Designing an antibody Fv against ClpS

The target is the ATP-dependent Clp protease adapter protein ClpS from Escherichia coli: MGKTNDWLDFDQLAEEKVRDALKPPSMYKVILVNDDYTPMEFVIDVLQKFFSYDVERATQLMLAVHYQGKAICGVFTAEVAETKVAMVNKYARENEHPLLCTLEKA

The starting Fv, with its heavy chain (HC) and light chain (LC) each numbered sequentially, is: VH: EVQLVQSGAEVKKPGESLKISCKGSGYKSIINIIGWVRQMPGKGLEWMGMIVMIISQARYSPSFQGQVTISADKSITTAYLQWSSLKASDTAMYYCARIILDGNITMIEPWGQGTLVTVSS VL: DIVMTQTPLSSPVTLGQPASISCRSSQSLVRFGGNSMLSWLQQRPGQPPRLLIYKVSNRYSGVPDRFSGSGAGTDFTLKISRVEAEDVGVYYCMQNAQELGTFGGGTKVEIK

Computed backbone of the complex, before any changes:
């Protein structure tokens, strides 16, 4: 069987495989968090590159990060959210920025 | 180097309309934010509002909301401040300034040279 | 809105002597990164304002080291260690913690 979504709550890790396939997935917010150093153009780049926003929407979200301290970039299943967070954080560190991407259950 | 050049001084009568400009040059970023500041004769500085040029979205301080219109033409990198009906109390020096967002830092530099608006009967 | 209160309103200073300007905010200027968002501007007679100091204590490019900023929370100070003739003008504090900032009322520095 090729479908593997629905397992963290399978808390004995291997024992909930079938049951998880029948439940709707838990959803997670992917969040960018403001800091003192990351340039606003890099935040826009991240939003366009990893979340497919156009420049106008990315700019609005960047302003929310700057003025409100954080912004929700999207809502995804656990596996997708974890991948987005890992990719964004890796990209930020490769570009020598401290920008932090986190997730929380929706 | 970024420079802001404002339109020339204006002498107007109450009830007249006016639109003054702030033209930028030397921008390195596609995200340009221009603020407008009033300085009444012998008084301090007051933020009037700002515009995020690429999205043409203006924000106003509460005392200026509904009193002026801030707009932009991004194709010529120019911001505008405009009155539909001037009052004698609008007599002041008006500055534009670039608002730089660099991480969690806000810097206000450079400033335009100012536009003196005189409104008298 | 955050109210910025400057004292004194006027600071006459003998050439070569220090000057100290206070700025108090009605609420904390600390942002999400832990820094206070407080700037100092200088306006020389007949000129537009210019940035001196941002984020409490950081001198902007080209600002002489006789200018220094300090403070935390709601209380901030600009010091000029030895006032020169070119330092005559009005000094403003400004908060950048909100979407639109607010200015203090200004402090006139003049040579007596």
């Amino acid at each position: 069987m090729g479908k593997t979504n629905d397992w963290l709550d399978f808390d004995q890790l291997a024992e909930e495989k079938v049951r998880d396939a029948l439940k709707p997935p838990s959803m997670y917010k992917v969040i960018l968090v403001n800091d003192d150093y990351t340039p606003m153009e890099f935040v826009i780049d991240v939003l366009q590159k990893f979340f497919s926003y156009d420049v106008e929407r990315a700019t609005q979200l960047m302003l929310a990060v700057h003025y409100q301290g954080k912004a929700i970039c999207g809502v995804f299943t656990a596996e997708v959210a974890e991948t987005k967070v890992a990719m964004v954080n890796k990209y930020a560190r490769e570009n020598e920025h401290p920008l932090l991407c986190t997730l929380e259950k929706a | 180097e970024v420079q802001l050049v404002q339109s020339g001084a204006e002498v107007k009568k109450p009830g007249e309309s006016l639109k003054i400009s702030c033209k930028g040059s030397g921008y390195k970023s596609i995200i340009n934010i221009i603020g407008w500041v009033r300085q009444m004769p012998g008084k301090g500085l007051e933020w009037m509002g700002m515009i995020v040029m690429i999205i043409s979205q203006a924000r106003y301080s509460p005392s200026f909301q509904g009193q002026v219109t801030i707009s932009a033409d991004k194709s010529i990198t120019t911001a505008y401040l405009q009155w539909s009906s001037l009052k004698a109390s609008d007599t002041a020096m008006y500055y534009c300034a670039r608002i730089i967002l660099d991480g969690n830092i806000t810097m206000i530099e450079p400033w335009g040279q100012g536009t003196l608006v005189t409104v008298s009967s | 809105d955050i109210v910025m209160t400057q004292t004194p309103l006027s600071s006459p200073v003998t050439l070569g002597q220090p000057a100290s300007i206070s700025c108090r905010s009605s609420q904390s200027l600390v942002r999400f990164g832990g820094n206070s968002m407080l700037s100092w501007l200088q306006q020389r007679p007949g000129q537009p304002p210019r940035l001196l100091i941002y984020k409490v204590s950081n001198r902007y490019s080209g600002v002489p080291d006789r200018f220094s900023g300090s403070g935390a929370g709601t209380d901030f100070t600009l010091k000029i260690s030895r006032v020169e003739a070119e330092d005559v003008g009005v000094y403003y504090c400004m908060q950048n913690a909100q979407e639109l900032g607010t200015f203090g009322g200004g402090t006139k520095v003049e040579i007596k």

All structures here are predicted, and every binding outcome is computed from them rather than measured.

Compare the HC D102I mutant with the starting design: which is expected to bind ClpS more tightly?

Prediction: The mutant, which becomes the current lead. In CDR-H3, aspartate only grazes target P39, whereas isoleucine rests against target Y37. A hydrophobic side chain probably suits this aromatic neighbour better than a charge does. Elsewhere, HC L101 gains target M62 and HC V52 loses target L63, among other shifts.

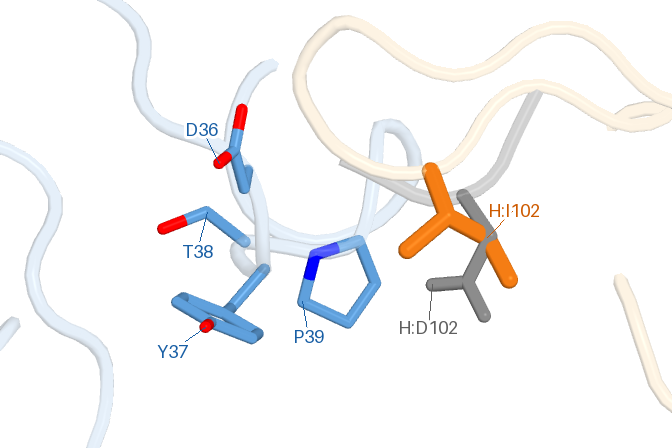
HC D102I is shown with the old side chain in gray, the new one in orange, and target D36, Y37, T38 and P39 in blue. Here and below, any dashes link polar atoms that lie close in one sampled model; a bond that most other predictions lack is treated as absent in the text.

Is the modelled interaction with ClpS likely to be reinforced by LC E99K?

Prediction: No, it is likely undermined, and the current lead stays. The CDR-L3 glutamate lies against target Y67. Lysine instead engages the target's N-terminal segment, forming a salt bridge with D6, hydrogen bonding to the N5 backbone and touching L8. HC I31 loses target M40 and HC L101 loses target M62, suggesting that the new arrangement costs useful hydrophobic contact.

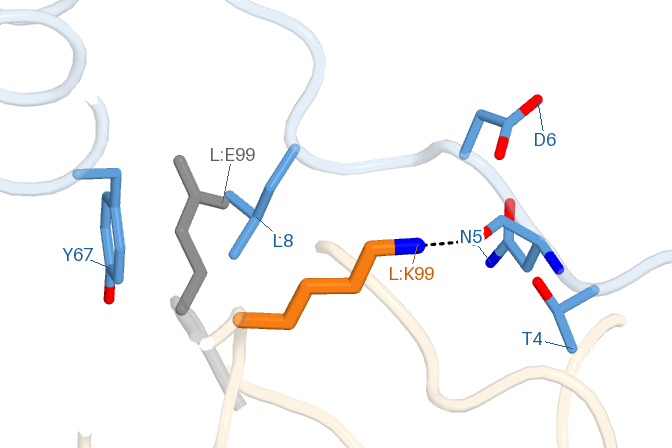
LC E99K is shown near target N5, D6, L8 and Y67, with the old binder laid onto the new pose.

True or false: HC I31L together with LC Q98E weakens predicted binding.

Prediction: False, binding strengthens, and both edits enter the current lead. In CDR-H1, leucine keeps target M40 and M62 but gives up E41 and I44. LC position 98, in CDR-L3, only brushes target Y67 before and after. HC L101 gains a backbone hydrogen bond with target M40, which may reflect better seating of CDR-H3, but neither edit can be credited alone.

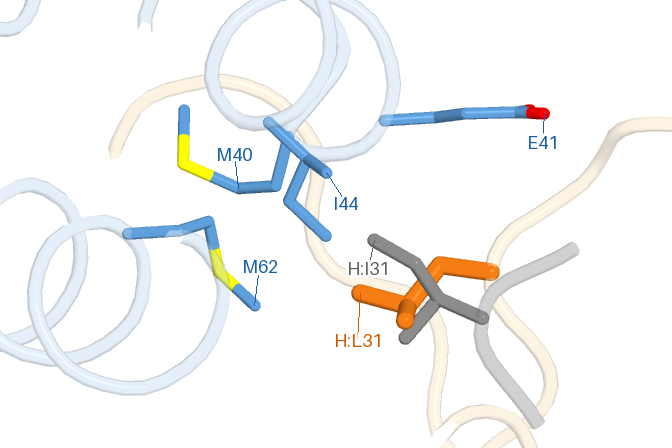
HC I31L is shown with target M40, E41, I44 and M62.

Compare the HC V52I mutant with the current lead: which is predicted to bind more tightly?

Prediction: The mutant, so the edit is kept. This CDR-H2 valine skims target T59, and isoleucine skims both T59 and L63. The extra carbon may fill a little space beside the target helix, though such faint contacts do not fully explain the gain.

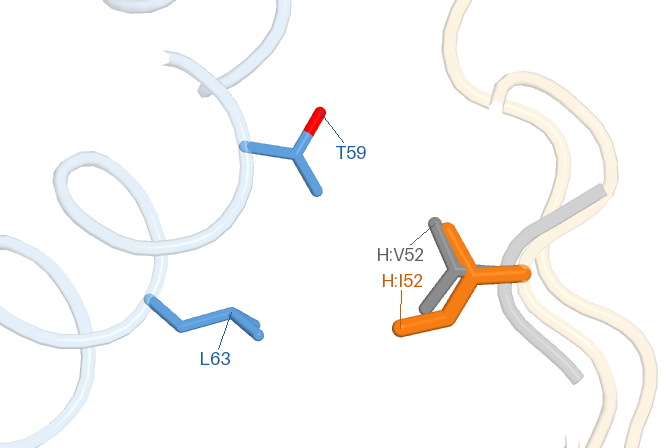
HC V52I is shown with target T59 and L63.

Are HC I105T, LC F32Y and LC Y60D together expected to reinforce the interaction?

Prediction: No, it is likely left as is, and the edits are set aside. In CDR-L1, tyrosine covers target V33 and G69 just as phenylalanine does. HC position 105, in CDR-H3, stays at the fringe of target D36 and H66, while LC position 60, in CDR-L2, makes no lasting contact. A salt bridge from LC K55 to target D36 disappears without an evident net cost.

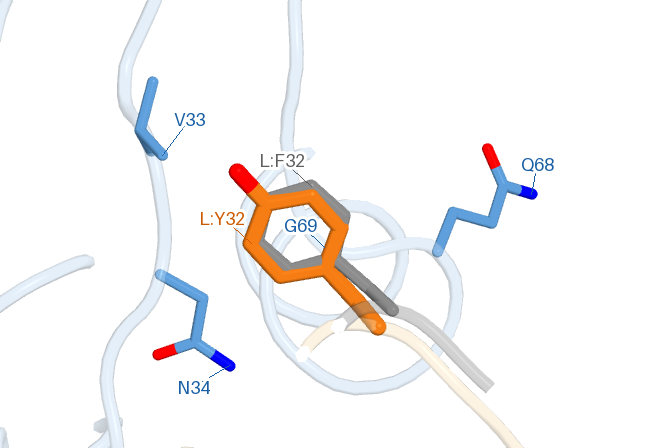
LC F32Y is shown with target V33, N34, Q68 and G69.

True or false: LC G33L makes the Fv a weaker predicted binder.

Prediction: False; binding barely shifts, and the current lead stands. The CDR-L1 glycine has no stable contact, and leucine only just reaches target D35 and D36. These acidic loop residues presumably offer little to a hydrophobic side chain.

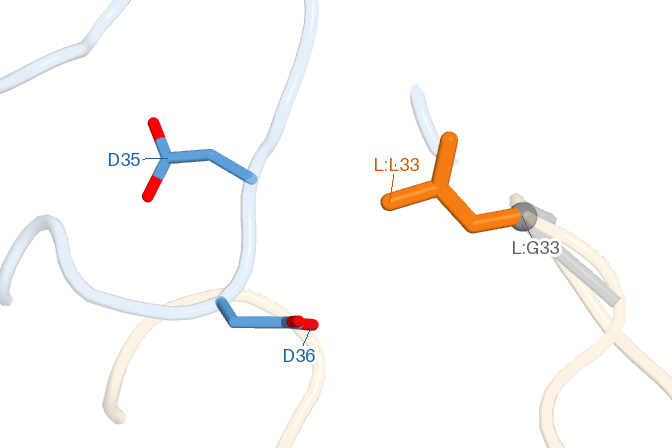
LC G33L is shown with target D35 and D36.

Which is modelled to hold ClpS more tightly, the HC Q57D mutant or the current lead?

Prediction: Neither; they look equivalent, so glutamine stays. Aspartate turns a glancing CDR-H2 contact with target Q60 into a hydrogen bond, and HC I52 settles against target T59. The new bond may do little more than replace bonds to water.

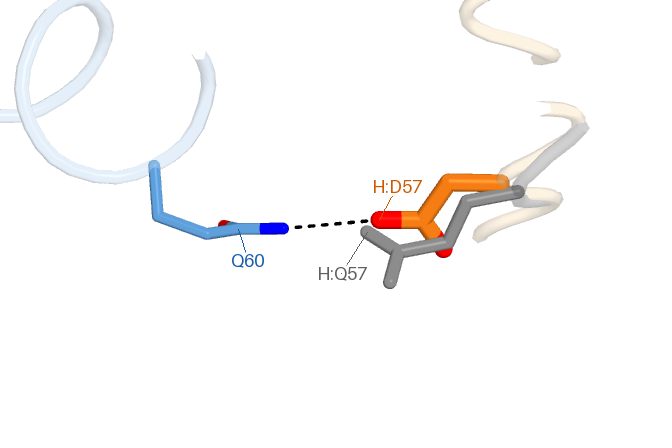
HC Q57D is shown with target Q60.

Is HC I108V likely to reinforce the computed interaction?

Prediction: No, it is likely unchanged, and the edit is dropped. Neither side chain at this CDR-H3 position makes lasting contact with ClpS, which probably explains why trimming a carbon matters so little.

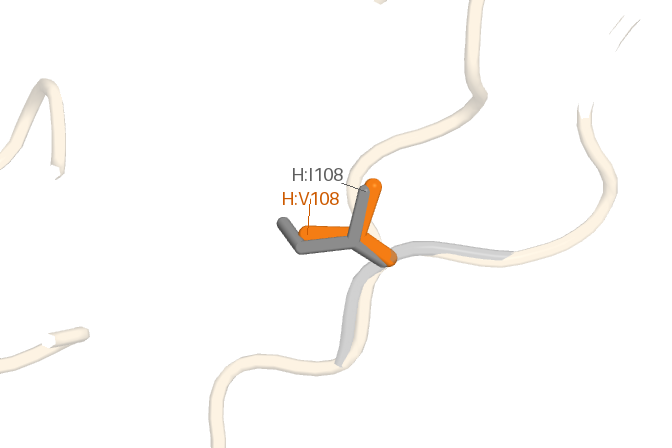
HC I108V is shown with no target residue close enough to draw.

True or false: LC E99F weakens the predicted hold on ClpS.

Prediction: False; binding hardly moves, and the current lead is retained. Phenylalanine keeps the CDR-L3 contact with target Y67, adds a backbone hydrogen bond to it and reaches target L63. These additions bring no evident gain, but the result suggests that a negative charge is not required here.

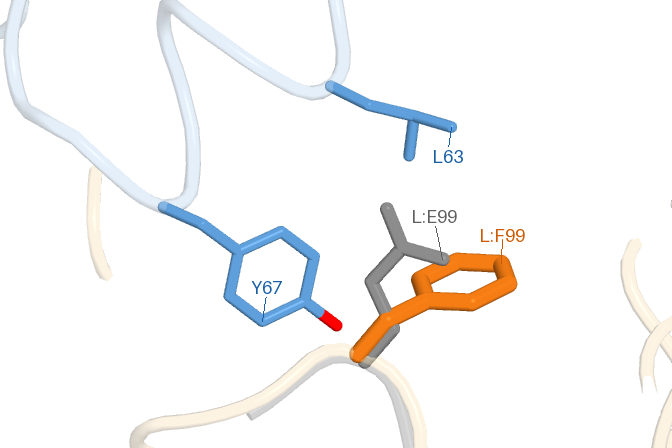
LC E99F is shown with target L63 and Y67.

Compare the mutant carrying HC N32H, LC A97L and LC E99V with the current lead: which is expected to bind more tightly?

Prediction: The current lead, so the edits are discarded. HC position 32, in CDR-H1, has no steady contact either way. In CDR-L3, position 97 still grazes target Y67 and position 99 still leans on it. LC F32, however, loses target V33 and G69. That loss may outweigh the contacts gained by HC S29 and HC I52, though it cannot be traced to one edit.

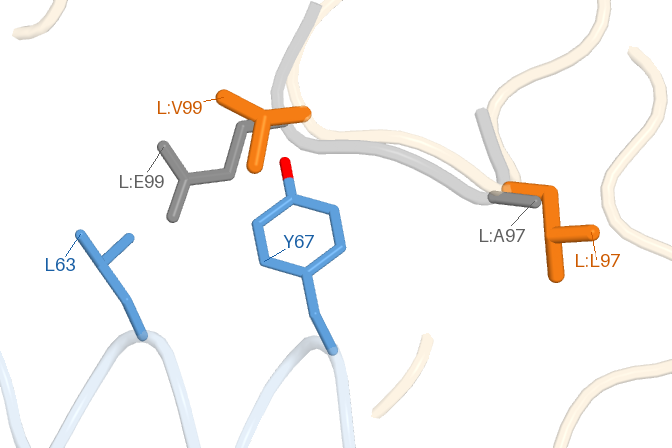
LC E99V and LC A97L are shown with target L63 and Y67.

Is the predicted interaction reinforced by combining HC I54K, HC N104R and LC F32W?

Prediction: No, it is likely undermined, and the current lead stays. In CDR-H3, arginine keeps the backbone bond with target D35, replaces a hydrogen bond to target D36 with a salt bridge and touches target N34. The CDR-L1 tryptophan adds target Q68, and the CDR-H2 lysine still meets target V55. These richer contacts do not explain the decline. Placing a charge beside that valine may be costly, but no edit is tested alone.

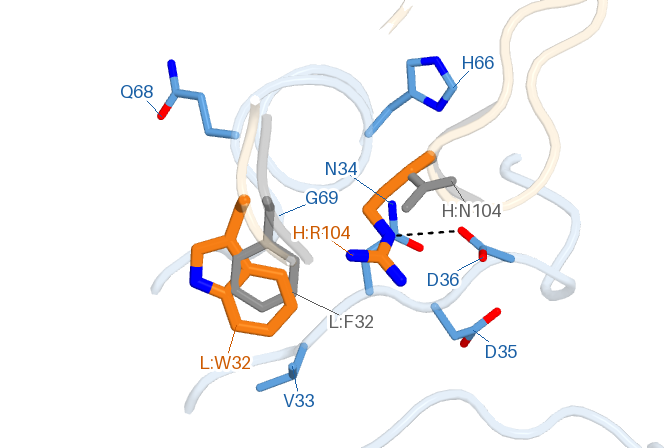
LC F32W and HC N104R are shown with target V33, N34, D35, D36, H66, Q68 and G69.

True or false: LC A97M lowers the expected affinity for ClpS.

Prediction: False; affinity is about the same, and alanine stays. Like alanine, the longer methionine in CDR-L3 only brushes target Y67. LC R31 gains hydrogen bonds to the backbone of target H66 and Y67 while LC F32 loses target V33, changes that may offset each other.

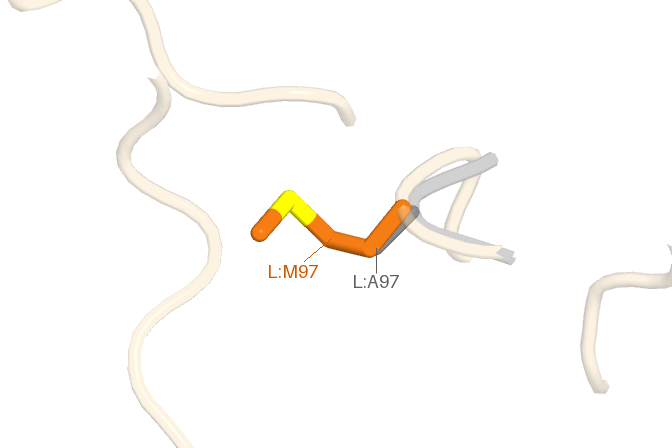
LC A97M is shown with no target residue near enough to include.

Between the current lead and a mutant with HC I102A, LC F32Y and LC A97L, which is the tighter predicted binder?

Prediction: The current lead, which is kept. Alanine in CDR-H3 gives up target Y37 and only skims D36, T38 and H66. The backbone bond from HC L101 to target M40 and the salt bridge from LC K55 to target D36 also vanish. LC Y32 hydrogen bonds to target N34 and the H66 backbone, while LC L97 remains marginal to target Y67. A loosened CDR-H3 plausibly outweighs the light chain's gains, consistent with the earlier benefit of HC I102, although the alanine edit is not isolated.

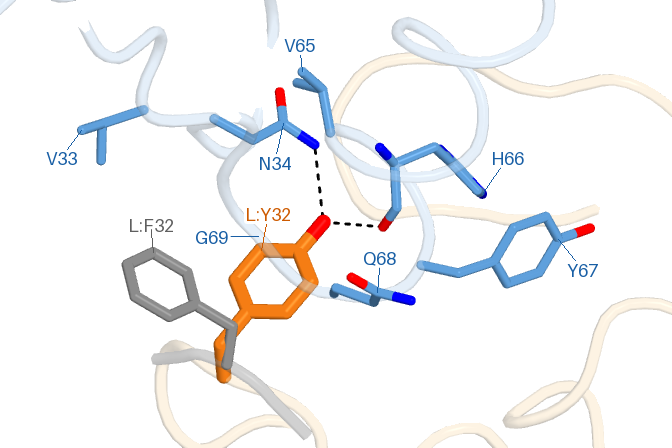
LC F32Y is shown with target V33, N34, H66, Y67, Q68 and G69.

Are HC N32Q, HC I105T and LC F32Y together likely to reinforce the modelled interaction?

Prediction: Yes, slightly, and this mutant becomes the current lead. The CDR-L1 tyrosine trades target V33 for N34 and keeps G69. HC T105 grazes target H66 but no longer D36, HC Q32 has no stable contact, and HC I52 closes against target T59. The same threonine and tyrosine edits are neutral alongside LC Y60D, so the small gain may depend on the combination.

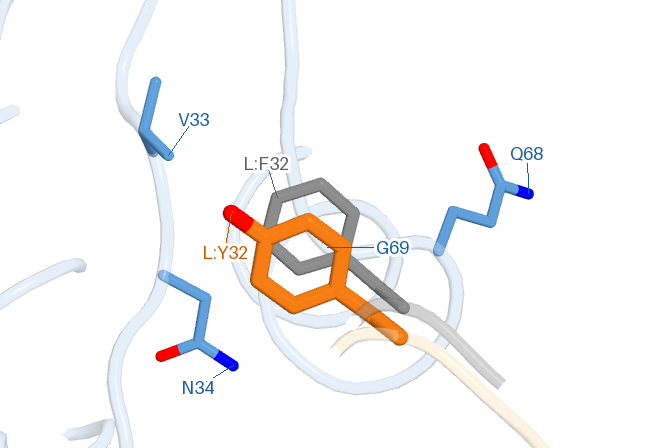
LC F32Y is shown beside target V33, N34, Q68 and G69.

The best design overall carries HC I31L, N32Q, V52I, D102I and I105T with LC F32Y and Q98E. It is predicted to bind far better than the start, with a confidently modelled interface. Its sequence is: VH: EVQLVQSGAEVKKPGESLKISCKGSGYKSILQIIGWVRQMPGKGLEWMGMIIMIISQARYSPSFQGQVTISADKSITTAYLQWSSLKASDTAMYYCARIILIGNTTMIEPWGQGTLVTVSS VL: DIVMTQTPLSSPVTLGQPASISCRSSQSLVRYGGNSMLSWLQQRPGQPPRLLIYKVSNRYSGVPDRFSGSGAGTDFTLKISRVEAEDVGVYYCMQNAEELGTFGGGTKVEIK

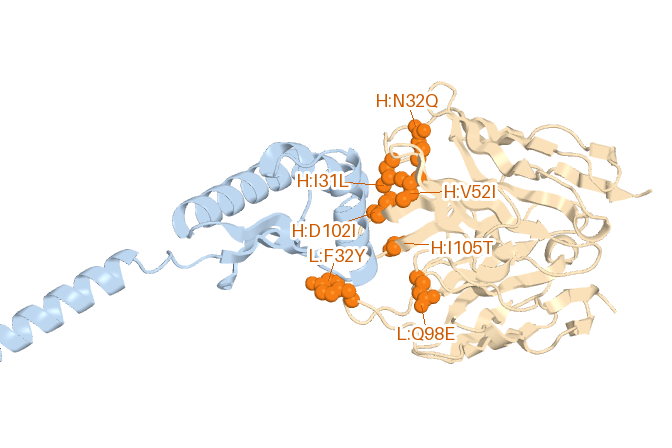
The final complex shows ClpS in pale blue and the Fv in pale orange, with side chains that differ from the start as orange spheres.

The predictions favor a binder whose CDR-H3 combines hydrophobic side chains with backbone hydrogen bonds. HC L101 sits against target M40, M62 and H66, and HC I102 covers target Y37 and P39, where a bulky nonpolar residue is preferred to aspartate. The backbones of HC L101, G103 and N104 pair with those of target M40, T38 and D35, while the small polar HC N104 and T106 bond to target D36 and H66.

Around this core, the models favor aliphatic residues against the target's helices: HC L31 at M40 and M62, and HC I52, I54 and I55 along the stretch from V55 to T59, with isoleucine preferred to valine at HC position 52. HC S29 and Q57 add hydrogen bonds to target E41 and Q60. The light chain supplies an aromatic ring at position 32 beside target G69, and either glutamate or phenylalanine at position 99 against target Y67.

The predictions argue against lysine at LC position 99 and, less certainly because the edits come in groups, against shrinking HC I102 or placing positive charges at HC positions 54 and 104. Extra contacts at the rim often leave predicted binding unchanged, so they are no reason to disturb the hydrophobic core.